User: What surface does this minibinder cover on its target, a winged helix-turn-helix domain-containing protein from Caulobacteraceae?

Target: MISDFLDSDEPGPPSVAAKGLRREAGVGPARVEAGVFIETSPAGRLARVVGPGEPIQDEGVWATDGRFRELDADPADPRQAAAVDRRVRVFKARLDCLMSHAGAARLADLLATVHDRTQDERLAITQQELGALVGLRRATVNEALQALQDRKIVRIGRGRVDICNPEGLAAAACGCESGLADPDMGS

Starting binder: MSSSFDDEIKSLKKLLRDLEKNDSGDYKVESLSGVVVELDDERHKVVLEFLQDKIEFLQSIQQ

Expert: It mainly covers a target helix bearing hydrophobic F91, L95, L98 and M99 alongside charged K92 and D96, and reaches the loops around R45 and L136. All structures and binding effects here are computed, not measured, and may be mistaken.

User: The first round makes the binder replacements V29->I/S31->F. What happens?

Expert: The design ranks far lower. Both positions, on the first strand, originally touch target M99. I29 still does, but F31 lies against L95 and D96, while binder L32 loses its packing on K92 and L95 and its backbone hydrogen bond. The ring may crowd its neighbor. The start remains the baseline.

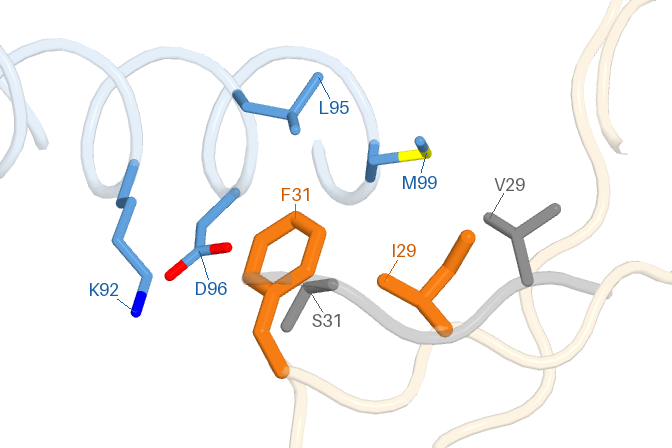
V29->I/S31->F near target L95, D96 and M99, with the old binder overlaid on the new pose, old side chains gray, new ones orange and target residues blue. In every panel, a dashed line is a polar contact in that particular model; the discussion ignores those that don't recur across predictions.

User: What about E8->D in the first helix?

Expert: Computed binding goes up. Aspartate keeps the salt bridge to target K92, though not glutamate's packing against it, and binder L15 gains contact with L95. The shorter acid may let the helix settle closer. This becomes the baseline.

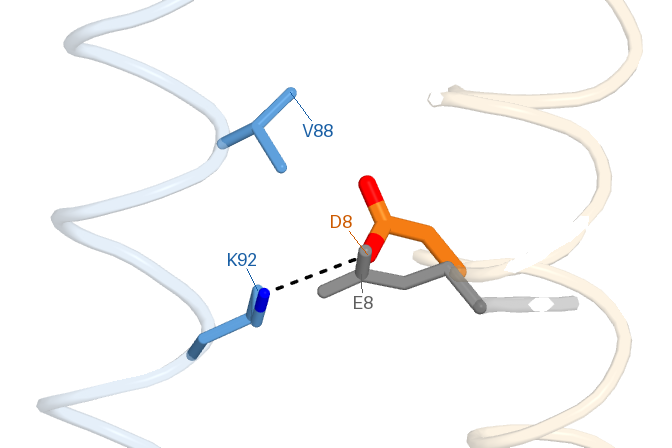
E8->D beside target V88 and K92.

User: And E42->N in the second helix?

Expert: It ranks about level. A salt bridge to target R137 gives way to a hydrogen bond with the G135 backbone, apparently an even trade. The baseline stays.

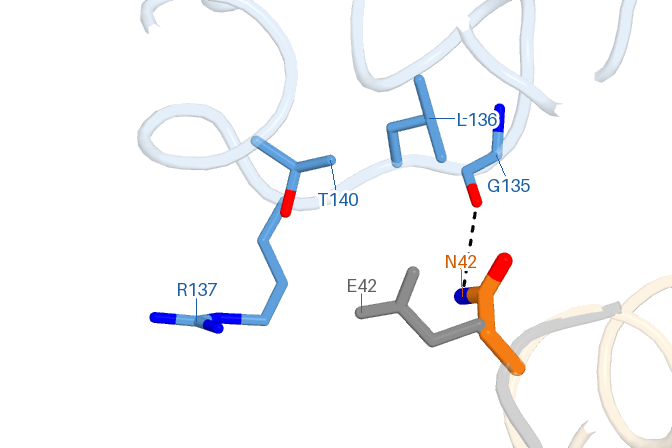
E42->N beside target G135, L136, R137 and T140.

User: How does V29->A/L32->T fare?

Expert: It scores below the baseline and is dropped. A29 only grazes target M99. In the binder's loop, T32 adds a hydrogen bond to D96 but gives up leucine's packing on K92 and L95. Lost hydrophobic cover at either position could be responsible.

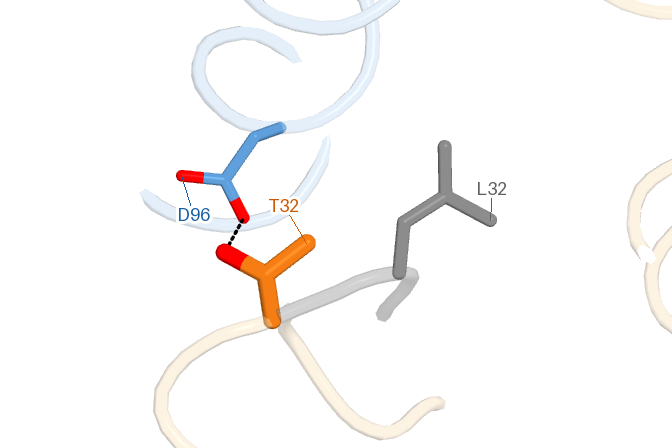
L32->T beside target D96, with the old binder overlaid on the new pose.

User: What does R43->Q/V47->T do?

Expert: It brings a predicted gain and becomes the baseline. Both sit in the second helix. R43 hydrogen-bonds to the backbone of target M99, whereas Q43 reaches the backbones of L98, M99 and H101. T47 keeps valine's contact with M99 but not L98. Glutamine's amide seems suited to the exposed backbone where the target helix ends, though neither replacement is tested alone.

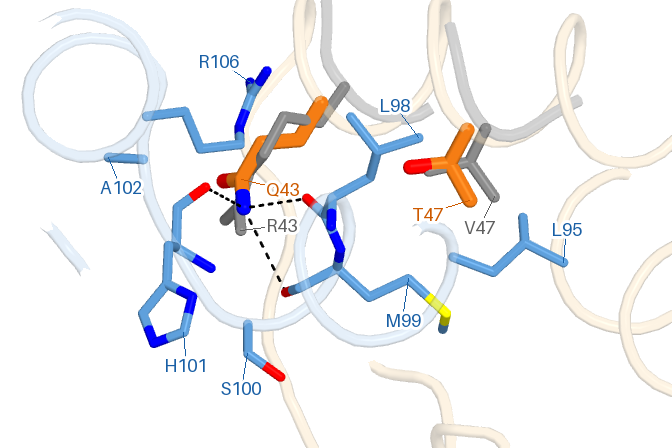
R43->Q/V47->T near target L98, M99 and H101.

User: And I9->L?

Expert: It is predicted to be tolerated, without benefit, so I9 stays. Neither side chain makes lasting contact with the target from this first-helix position.

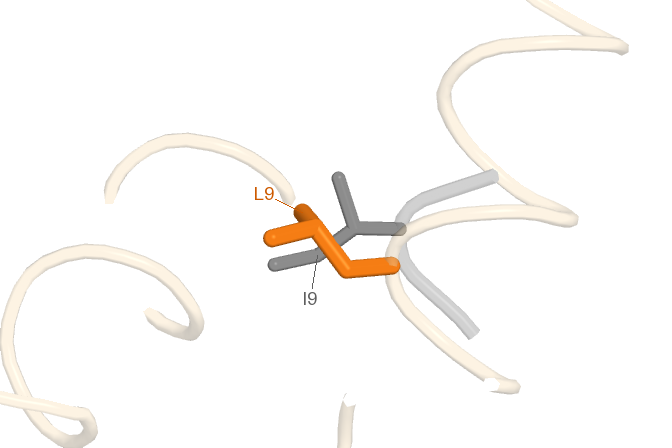
I9->L, with no target residue near enough to draw.

User: How about V46->F/I61->V in the second helix?

Expert: Computed binding goes down. F46 adds target V134 to valine's contacts with R45, L98 and G135, while position 61 just brushes V84 either way. Elsewhere, binder S33 loses its hydrogen bonds to D96 and V29 leaves M99, so the ring may be shifting the binder. Neither replacement is kept.

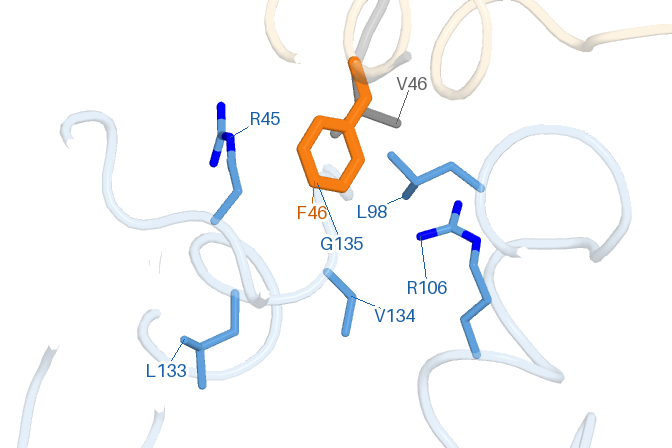
V46->F among target R45, L98, V134 and G135.

User: What comes of E42->D/K54->Y?

Expert: The rank hardly moves, and the baseline stands. D42 retains target L136 and the R137 salt bridge but loses glutamate's hydrogen bonds to R137 and T140. Further along that helix, Y54 touches K92 and L95 as well as lysine's partner, F91.

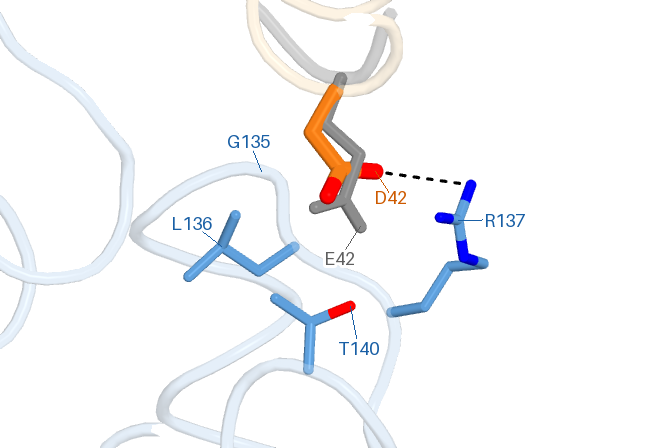
E42->D beside target L136, R137 and T140.

User: And K54->Y alone?

Expert: Again there is no predicted change, which suggests E42->D is neutral too. Tyrosine covers more of the target, but binder F5 loses V84, L12 loses F91 and D8 loses its K92 salt bridge. The gains and losses plausibly cancel, and K54 stays.

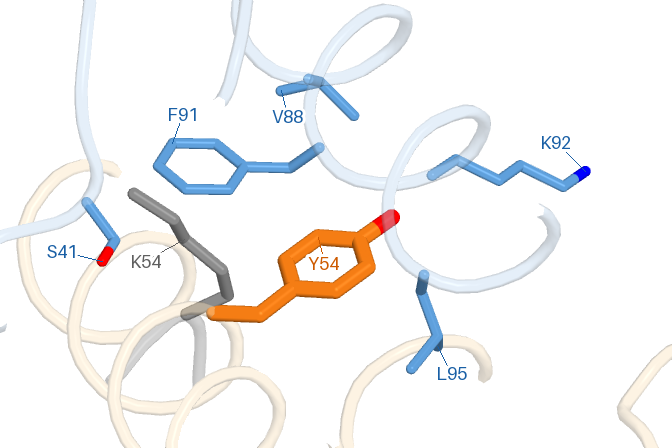
K54->Y against target F91, K92 and L95.

User: What happens with L15->F/T47->Y?

Expert: It is a large predicted loss and is discarded. In the first helix, L15 rests on target M99, but F15 finds no stable partner. Y47 spreads from M99 onto L95 and L98, while the D8 salt bridge and L12's contact with F91 disappear. Either ring could be disturbing the fit.

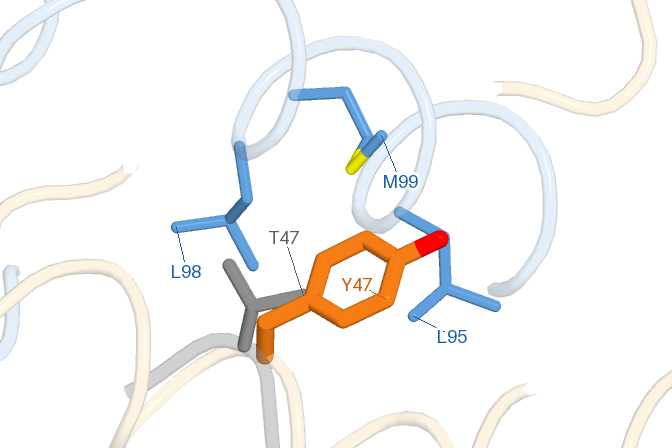
T47->Y against target L95, L98 and M99.

User: And L15->A?

Expert: This scores far below the baseline, so L15 stays. Alanine cannot reach target M99, and binder S31 loses that contact too. Since phenylalanine also misses M99, leucine's shape seems to matter, perhaps supporting the binder's own fold as well.

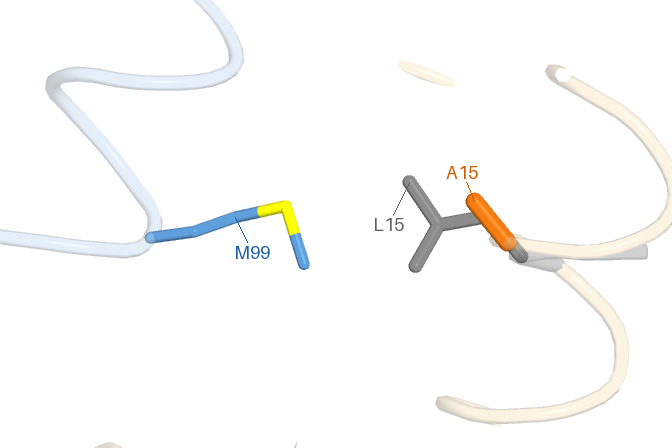
L15->A near target M99.

User: How does D8->E/L32->F do?

Expert: It ranks lower and is set aside. E8 lies against target V88 instead of pairing with K92. F32 adds packing on D96 and M99 to leucine's contacts, but binder S31 leaves M99 and S33 loses a hydrogen bond to D96. Undoing the earlier gain at position 8 could explain some or all of the drop.

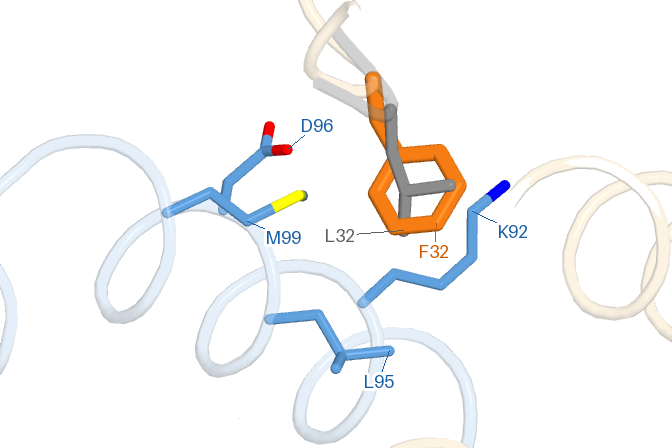
L32->F among target K92, L95, D96 and M99.

User: What about L32->A/K54->Q?

Expert: The pair is predicted to be damaging, leaving the baseline as it is. Q54 touches target F91 just as lysine does, but A32 loses K92, L95 and the backbone hydrogen bond to D96. That makes position 32 the likelier cause, though it is not isolated.

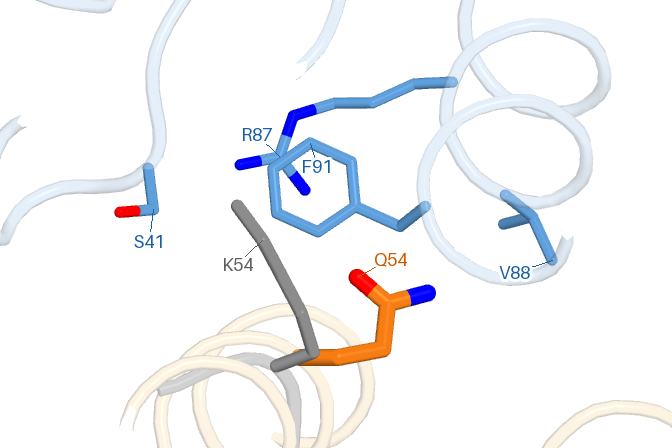
K54->Q near target R87, V88 and F91.

User: And S31->T/V36->L, on the two strands?

Expert: It scores above the baseline and takes its place. T31 touches target M99 as serine does, and position 36 has no persistent target contact before or after. Binder Q43 gains A102, while V29 leaves M99 and E42 leaves R137. These contacts do not clearly explain the gain.

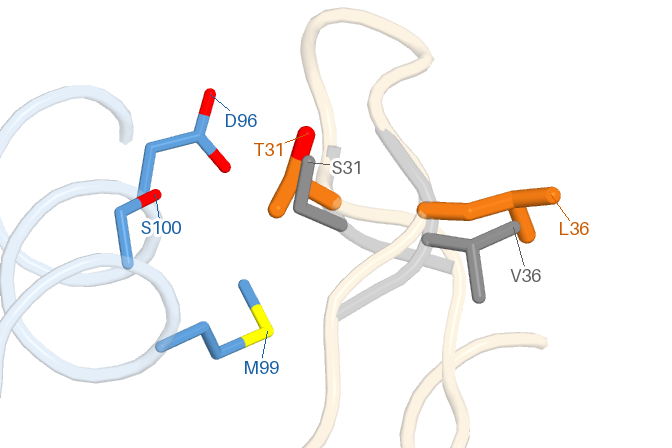
S31->T/V36->L near target D96, M99 and S100.

User: What does L58->F do, late in the second helix?

Expert: Computed binding falls, so L58 stays. The ring keeps leucine's contact with target F91 and adds V88, while binder Q43 loses A102. A bulkier side chain may tilt the helix.

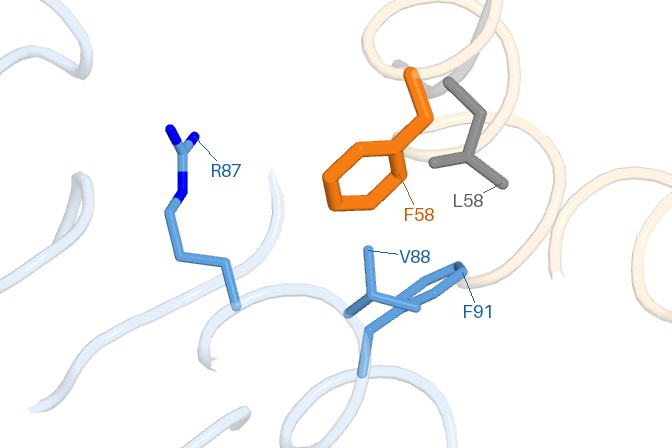
L58->F near target R87, V88 and F91.

User: And L39->Q/L58->E?

Expert: The design ranks far lower and is not kept. Q39, in a loop, still touches target M99, but now with a polar side chain. E58 swaps F91 for a salt bridge to R87, and binder F57 also leaves F91. The new charge pair probably cannot make up for poorer hydrophobic cover.

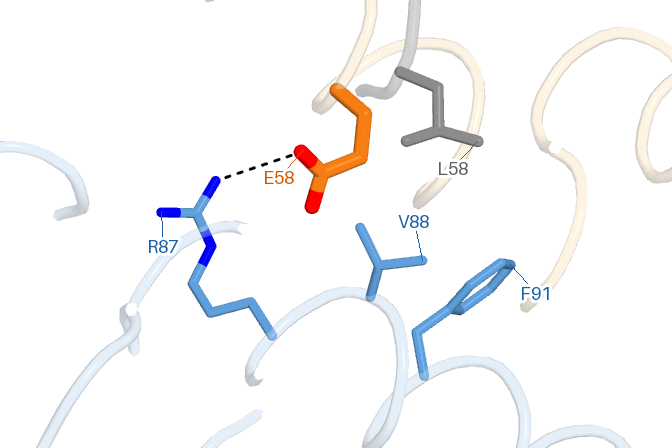
L58->E near target R87, V88 and F91.

User: Which design comes out best overall?

Expert: The one carrying E8->D/S31->T/V36->L/R43->Q/V47->T. It ranks far higher than the start, with a confidently predicted interface.

Final binder: MSSSFDDDIKSLKKLLRDLEKNDSGDYKVETLSGVLVELDDEQHKVTLEFLQDKIEFLQSIQQ

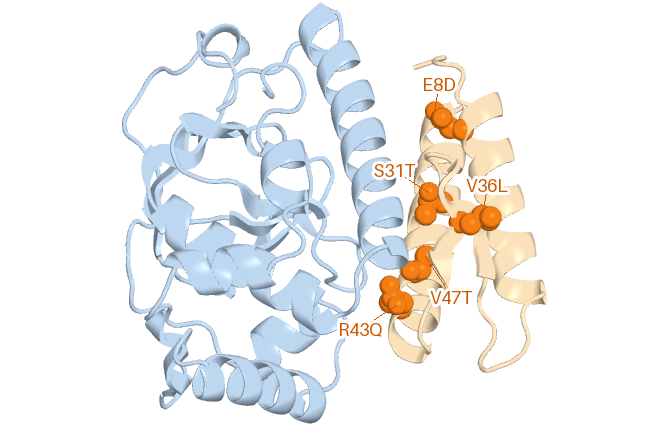
The final complex, with the target pale blue, the binder pale orange and side chains that differ from the start as orange spheres.

User: So what does this target want from a binder?

Expert: The predictions favor close hydrophobic cover of its helix. Binder L15, T31, V37, L39 and T47 surround target M99, while L12, F50, K54, F57 and L58 cover F91, and L32, F50 and L51 meet L95. Leucine is favored at 15 and 58 and, on evidence from paired replacements, at 32 and 39.

Around that patch, they favor a short acid at binder position 8 for target K92, hydrogen bonds from 32 and 33 to D96, and Q43, together with T47, where the target helix ends. Positions 9, 42 and 54 tolerate the alternatives tried.

Avoid shrinking the leucines or making them polar, and be wary of new aromatic rings at binder positions 15, 31, 32, 46, 47 and 58. Every design with one ranks lower, although only L58->F is tested alone.